User: The target is acylphosphatase from Nitrospirota bacterium.

Target sequence: MRSGRRCRRFKSSRPDQIQRRHRLTSTWLPVASLPQPRELVAAEIVVSGDVQGVGYRAFTQRAAKELGLSGWVRNLYDGRVQVEVEGPRAKVEELLARLRRGPSLAEVTDVSVTWKTPTGSAQGFTIF

Starting binder: SMEEIVREIRRIMDKYKGRIISKKELRELFSQMLEAAKGDPEMSSKLRILLNMFQSEKSPLVPVKEIRDNYENMVRQIEEENRQ

Modelled complex:
Amino acid sequence: MRSGRRCRRFKSSRPDQIQRRHRLTSTWLPVASLPQPRELVAAEIVVSGDVQGVGYRAFTQRAAKELGLSGWVRNLYDGRVQVEVEGPRAKVEELLARLRRGPSLAEVTDVSVTWKTPTGSAQGFTIF
Amino acid sequence: SMEEIVREIRRIMDKYKGRIISKKELRELFSQMLEAAKGDPEMSSKLRILLNMFQSEKSPLVPVKEIRDNYENMVRQIEEENRQ
């Protein structure tokens, strides 16, 4: 009864590699959303999983200090870990990658990021 | 000295022991703590970070126990760093 397996019309696919034929829309820059490595950014980061009592805050502080980032980390009463961080975008992104892995005893199930306007005034990285 | 500042701040927070306070009261509490820490730039800086942490929470109410716990963790970390 189900006859619909056969597509009555199929769209011919064609290579849409327009790189060769793209008009030089010189006013259209490539999406230059390339991160500026030195652009200062700030983030609130919330880490979920089995992440308390496993050295997560010390791990975070070491990583932030190695990356030259400022901010702080604390345990939340709901079992999550909260990080606030400020510094060059490239270094914050690297911190995020390390936080997704976590220390060996942690089991990270989610890393939520909220980007914020940097204050420019933070120094050092504090464990609360 | 830092020890005197730490003791004074504990005494200030002890006046609020067991309470759950508003954001207005949070600012009043930290105003007193910052005044006590006035001569210590590092402590003042960290107290402002701690204030901002609680001001940024969505809840309109803050248990003073949470402030105290985070403060004590901060002091312990500073003392540990000073020993190294």
């Amino acid at each position: 009864m189900r006859s619909g397996r056969r597509c009555r019309r199929f769209k011919s696919s064609r290579p849409d590699q327009i790189q060769r034929r793209h008009r030089l829309t010189s006013t259209w820059l490539p999406v230059a959303s390339l991160p500026q490595p030195r652009e200062l950014v700030a983030a609130e980061i919330v880490v979920s999983g089995d992440v308390q009592g496993v050295g997560y805050r010390a791990f975070t502080q070491r990583a932030a200090k190695e990356l030259g980032l400022s901010g702080w980390v604390r345990n939340l009463y709901d079992g999550r870990v909260q990080v606030e961080v400020e510094g060059p975008r490239a270094k914050v992104e690297e911190l995020l990658a390390r936080l997704r892995r976590g220390p060996s005893l942690a089991e990270v199930t989610d890393v939520s990021v909220t980007w914020k306007t940097p204050t420019g005034s933070a120094q050092g990285f504090t464990i609360f | 000295s830092m020890e005197e500042i730490v003791r004074e701040i504990r005494r200030i927070m002890d006046k609020y022991k067991g309470r759950i306070i508003s954001k207005k009261e949070l600012r009043e509490l930290f105003s007193q703590m910052l005044e006590a820490a006035k001569g210590d730039p590092e402590m003042s800086s960290k107290l402002r970070i701690l204030l901002n942490m609680f001001q940024s929470e969505k809840s309109p109410l803050v248990p003073v126990k949470e402030i105290r716990d985070n403060y004590e963790n901060m002091v312990r970390q500073i003392e540990e760093e000073n020993r190294q």

All structures and binding outcomes discussed here are computed predictions, not measurements.

What do the binder mutations S45R and L50M do in the first round?

Reply: Predicted binding is stronger, and the pair enters the baseline. Both sit in helix 3. S45 has no lasting contact, whereas the longer R45 lies against target Q123 and hydrogen-bonds to its backbone. M50 rests on target F128, as L50 does. Hydrogen bonds from binder K46 to target T126 and from binder E81 to target Q61 disappear. Since the mutations come together, neither can take the credit alone.

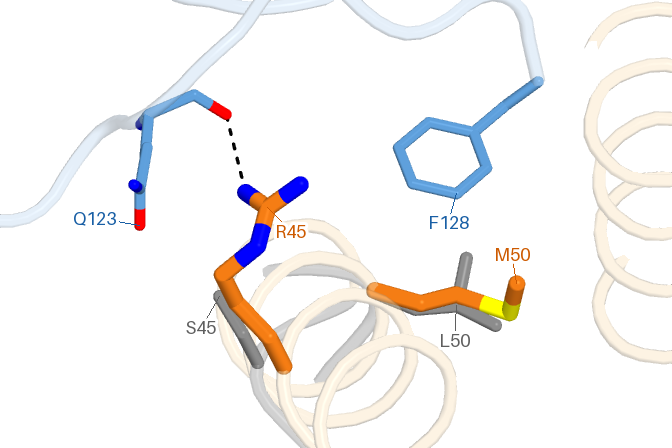
S45R and L50M near target Q123 and F128, with old side chains gray, new ones orange and target residues blue. In every panel, a dashed line is a polar contact in that particular model; the text goes by what most predictions agree on, which may be fewer bonds.

User: What about R45H?

Reply: Predicted affinity is about the same, so R45 stays. Histidine still touches target Q123 but lacks the backbone hydrogen bond, which suggests that bond adds little.

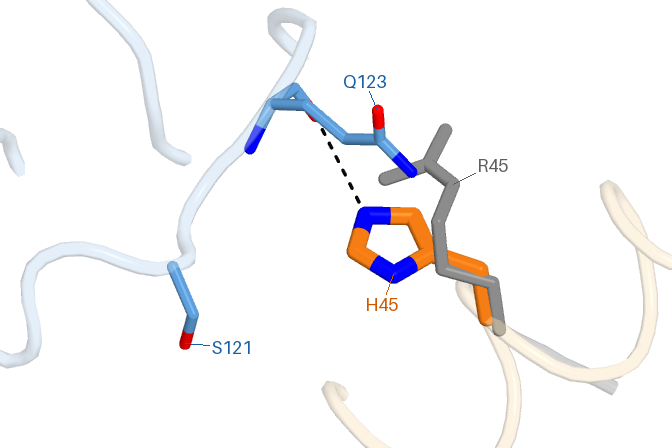
R45H with target S121 and Q123.

User: How do D69F and M74I fare together?

Reply: The design is far less likely to bind, by the model, and both are discarded. In the baseline's helix 4, D69 hydrogen-bonds to target Y77 and M74 lies against target F128. The variant has no reliable docked position. Phenylalanine cannot keep that bond, and branched isoleucine may fit less well than flexible methionine, but their effects cannot be separated.

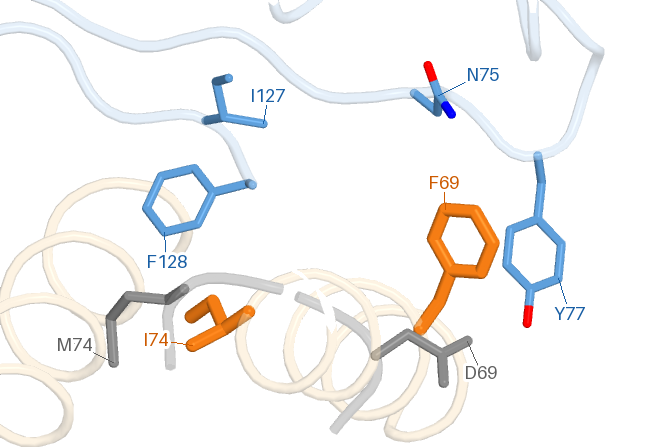
D69F and M74I with target N75, Y77, I127 and F128.

User: And M53Q, in helix 3?

Reply: Predicted affinity falls sharply. Binder M53 nestles against target W72, R74 and F128, while with glutamine the model cannot place the binder confidently. The side chains are similar in length, so a polar amide probably suits this largely aromatic patch poorly. M53 remains.

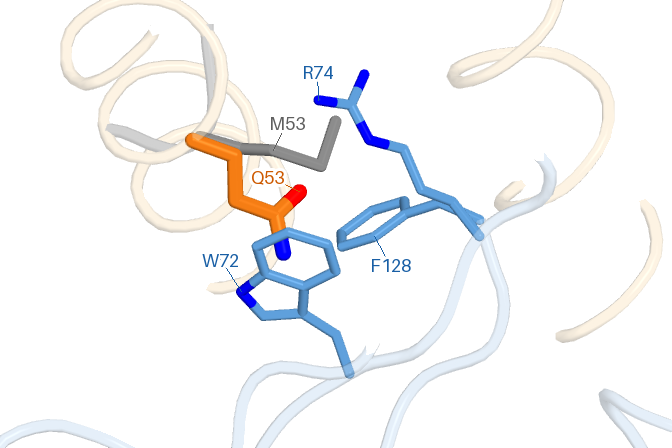
M53Q overlaid on the baseline pose, with target W72, R74 and F128.

User: What happens with M50G?

Reply: Predicted binding is much weaker, so methionine stays. Glycine removes the side chain that covers target F128, and no dependable binding arrangement emerges. Lost nonpolar contact could be responsible, as could glycine's tendency to loosen a helix.

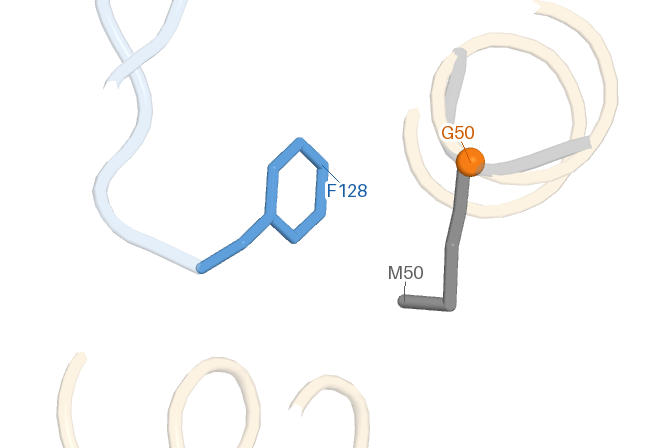
M50G overlaid on the baseline pose, with target F128.

User: What does Q77N do in helix 4?

Reply: Predicted affinity rises, and N77 joins the baseline. Like glutamine, it sits against target I127, but it adds a hydrogen bond to target Q61. Binder E81 also regains its bond to Q61. The shorter side chain seems to put its amide in a better place for this polar partner.

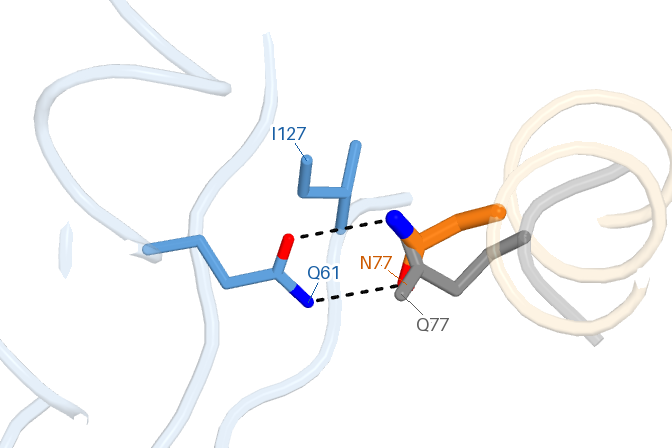
Q77N with target Q61 and I127.

User: How does E42L compare?

Reply: It leaves predicted binding essentially unchanged and is not kept. Binder E42, in helix 3, only grazes target Q123, and leucine finds no stable partner. Binder K46 recovers its hydrogen bond to target T126, with no evident benefit.

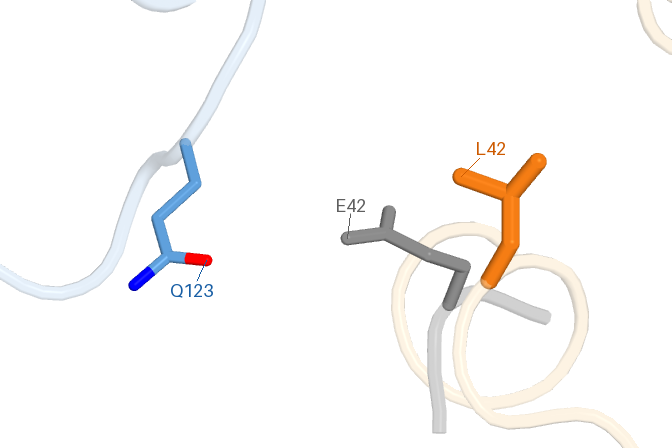
E42L with target Q123.

User: What is the result of N70Q, in helix 4?

Reply: Predicted affinity is far lower, so N70 is retained. Either residue contacts target F128, but with glutamine, binder N73 loses its hydrogen bond to the F128 backbone and binder N77 loses its bond to target Q61. The extra methylene may nudge the helix out of alignment with these partners.

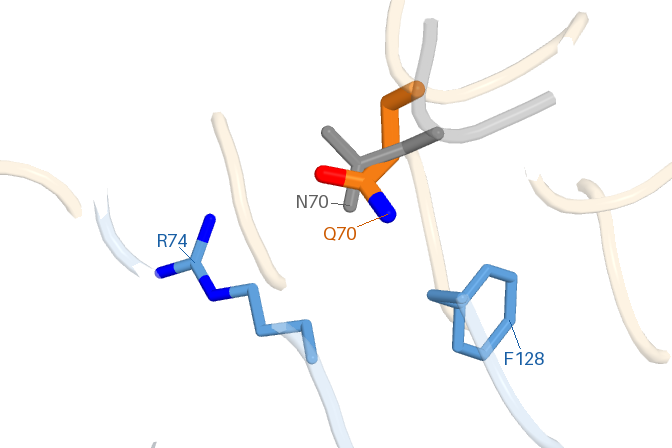
N70Q with target R74 and F128.

User: What about S56R, in helix 3?

Reply: By the model, this design is more likely to bind, and it becomes the baseline. Serine makes no persistent contact, while arginine reaches a target strand and forms a salt bridge with E84. Binder N77 also gains a hydrogen bond to the backbone of target I127. These gains apparently outweigh any repulsion from the nearby positive charge of target K116.

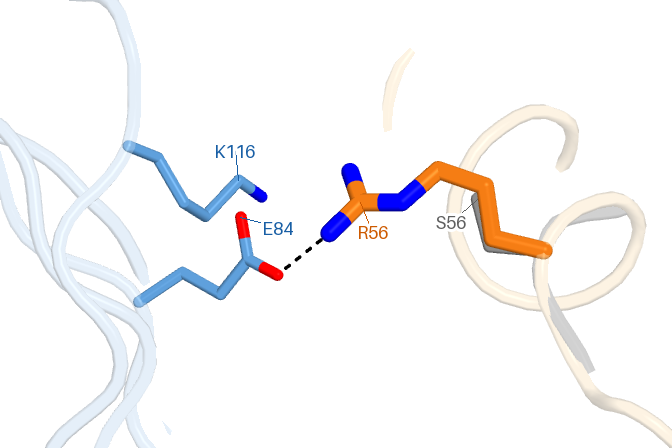
S56R with target E84 and K116.

User: Suppose the round combines E57L and E66D?

Reply: Predicted binding weakens greatly, and neither is adopted. In the baseline, loop residue E57 forms a salt bridge with target R74, and E66 in helix 4 leans on target Y77. The variant's placement is too uncertain to read contacts from. Leucine removes a charge and aspartate shortens the reach, so either or both could be to blame.

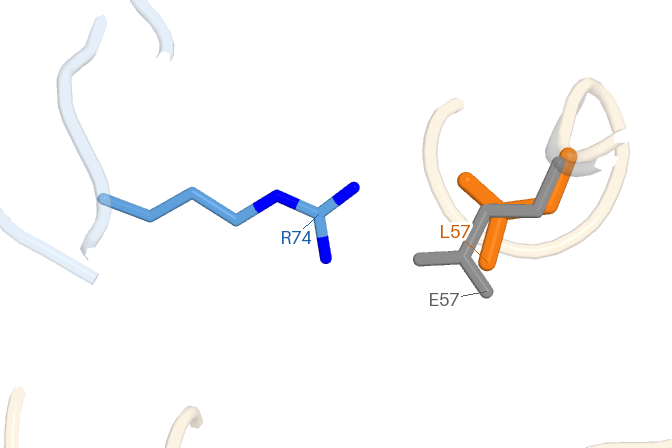
E57L overlaid on the baseline pose, with target R74.

User: How does the binder respond to K65R?

Reply: Predicted affinity holds about level, and the baseline keeps lysine. Both side chains are positive and merely brush target Y77 from helix 4, so the interface hardly changes.

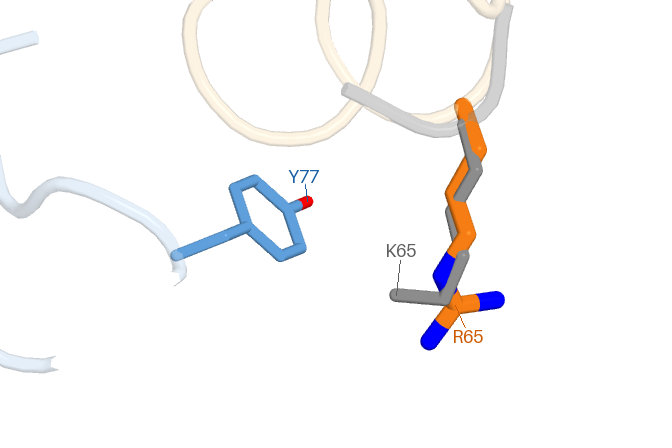
Binder K65R with target Y77.

User: And D69P with E81N?

Reply: There is a large fall in predicted affinity, so both are dropped. P69 loses aspartate's hydrogen bond to target Y77 and may distort helix 4. Farther along that helix, N81 gives up glutamate's hydrogen bond to target Q61 and salt bridge with target K65, scarcely reaching the lysine. Binder N77 also loses its bond to the target I127 backbone. Each mutation's share is unknown.

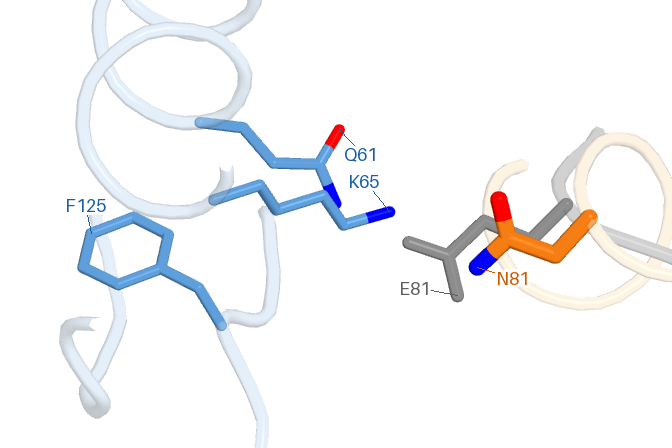
E81N with target Q61, K65 and F125.

User: What does R56K change?

Reply: Predicted binding is about as strong as before, and R56 stays. Lysine preserves the salt bridge with target E84 and likewise sits near target K116. A long, positive side chain appears to matter more than arginine's particular shape.

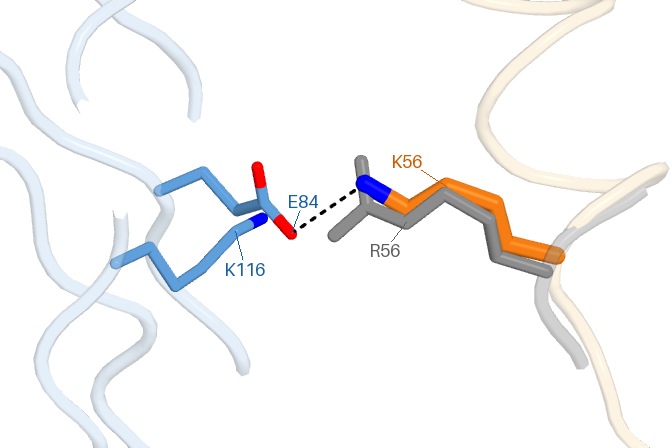
R56K with target E84 and K116.

User: What about R45N?

Reply: The design is about equally likely to bind, by the model, so the baseline is unchanged. Asparagine keeps neither arginine's hydrogen bond nor its packing against target Q123. That makes Q123 look dispensable and hints that L50M matters in the first round, although it is not tested alone.

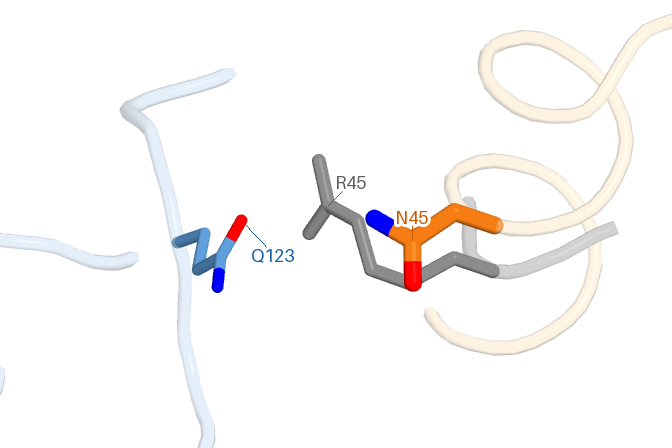
R45N with target Q123.

User: How does E81W turn out?

Reply: Predicted affinity is much lower, and E81 is kept. Tryptophan only skims target K65, replacing neither the salt bridge there nor the hydrogen bond to target Q61. The bond from binder N77 to the target I127 backbone goes too. This polar spot on the target's helix seems to favor an acid over a bulky ring.

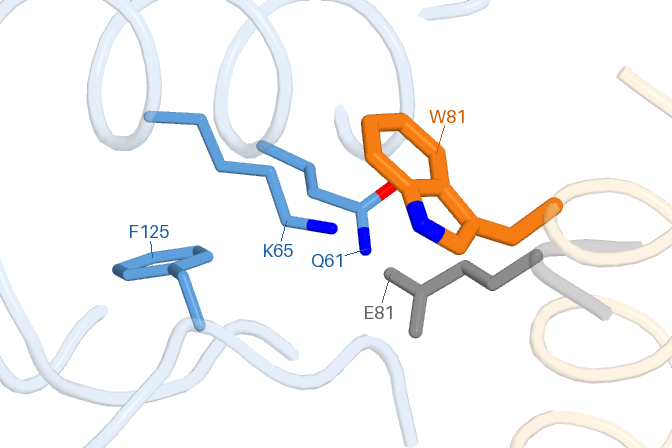
E81W with target Q61, K65 and F125.

User: What happens with E57S?

Reply: Predicted binding is weaker, so E57 remains. Serine loses the salt bridge with target R74. Binder E66 pairs with that arginine instead, and binder K46 settles against target T126. However, binder N73 and N77 lose their hydrogen bonds to target F128, Q61 and I127. E57 may therefore help position the whole binder.

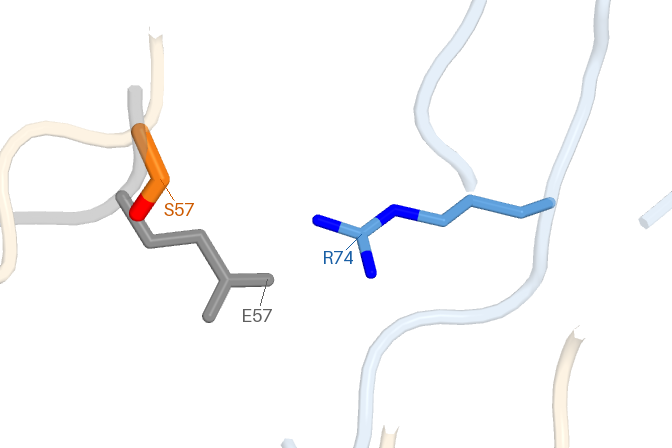
E57S with target R74.

User: How does M53Y fare?

Reply: The model finds this design far less likely to bind, so M53 stays. Methionine fits against target W72, R74 and F128, whereas tyrosine leaves the binder without a trustworthy placement. Its rigid ring may be too bulky. Taken with M53Q, this suggests the spot needs a side chain that is both nonpolar and flexible.

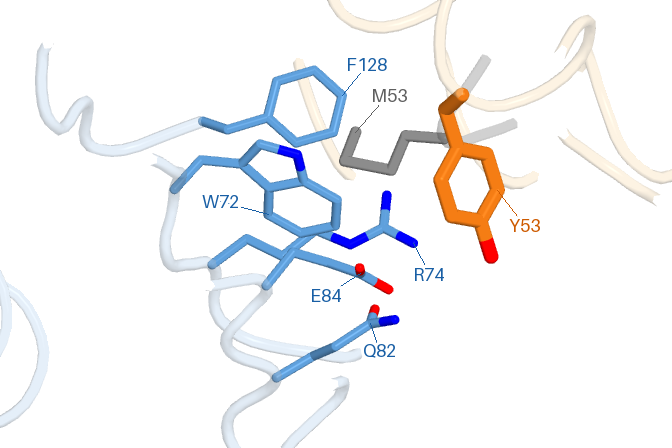
M53Y overlaid on the baseline pose, with target W72, R74, Q82, E84 and F128.

User: What do I49V and R56M do together?

Reply: Predicted affinity falls, and neither is carried forward. In helix 3, the smaller V49 still contacts target W72 and F128, but neutral M56 loses the salt bridge with target E84. The rearrangement seen with E57S recurs: binder E66 and K46 gain contacts while N73 and N77 lose hydrogen bonds. The missing charge is a plausible cause, though valine may contribute.

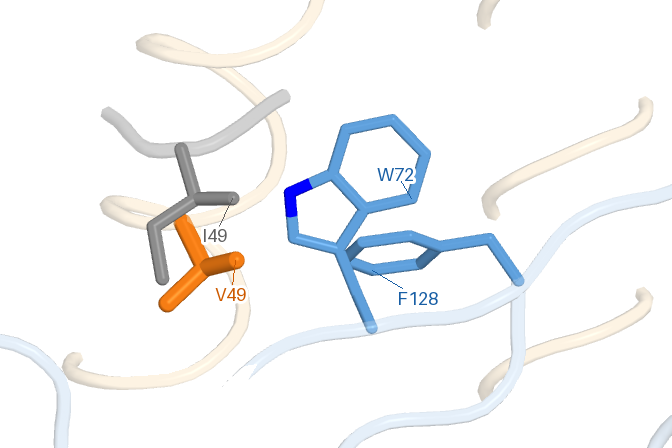
I49V with target W72 and F128.

User: And M50Q with R56W?

Reply: Predicted binding is far weaker, and both are set aside. Glutamine puts a polar group where M50 covers target F128, and tryptophan cannot reproduce R56's salt bridge with target E84. The model settles on no convincing complex, and either mutation could be responsible.

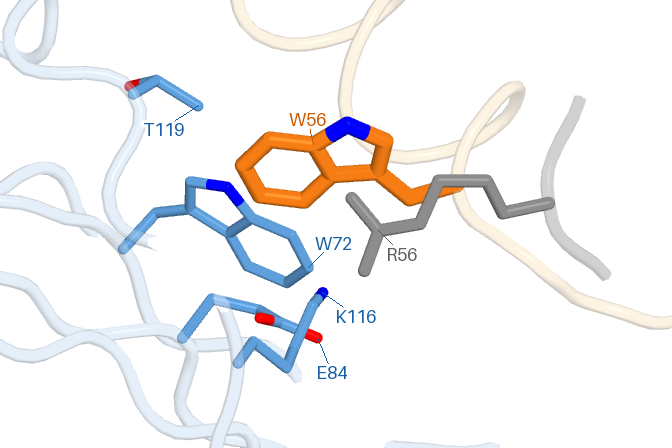
R56W overlaid on the baseline pose, with target W72, E84, K116 and T119.

User: Which design is best overall?

Reply: It is the baseline carrying S45R, L50M, S56R and Q77N. Its predicted binding is far stronger than the starting binder's, and its interface is modelled with confidence.

Final binder: SMEEIVREIRRIMDKYKGRIISKKELRELFSQMLEAAKGDPEMSRKLRIMLNMFQREKSPLVPVKEIRDNYENMVRNIEEENRQ

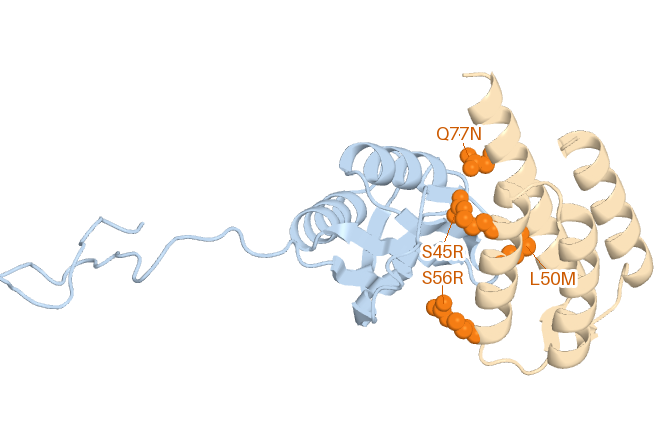
The final complex, with the target pale blue, the binder pale orange and the side chains that differ from the start as orange spheres.

User: What does this target want from a binder?

Reply: The predictions favor nonpolar cover over target W72 and F128, supplied by binder I49, M50, M53 and M74, with flexible methionine preferred at 53. Around that patch they favor matched charges: arginine or lysine at binder 56 for target E84, and glutamate at 57 and 81 for target R74 and K65. Short amides suit helix 4, where N70 fits against target F128, N73 bonds to its backbone, and N77 bonds to target Q61 and I127. Binder E66 and D69 meet target Y77, but neither is changed alone, so their importance is uncertain.

Binder positions 42, 45 and 65 tolerate the substitutions tried. The predictions argue against glycine at 50, a polar amide or bulky ring at 53, longer amides at 70 or 77, and removing the charges at 56, 57 or 81.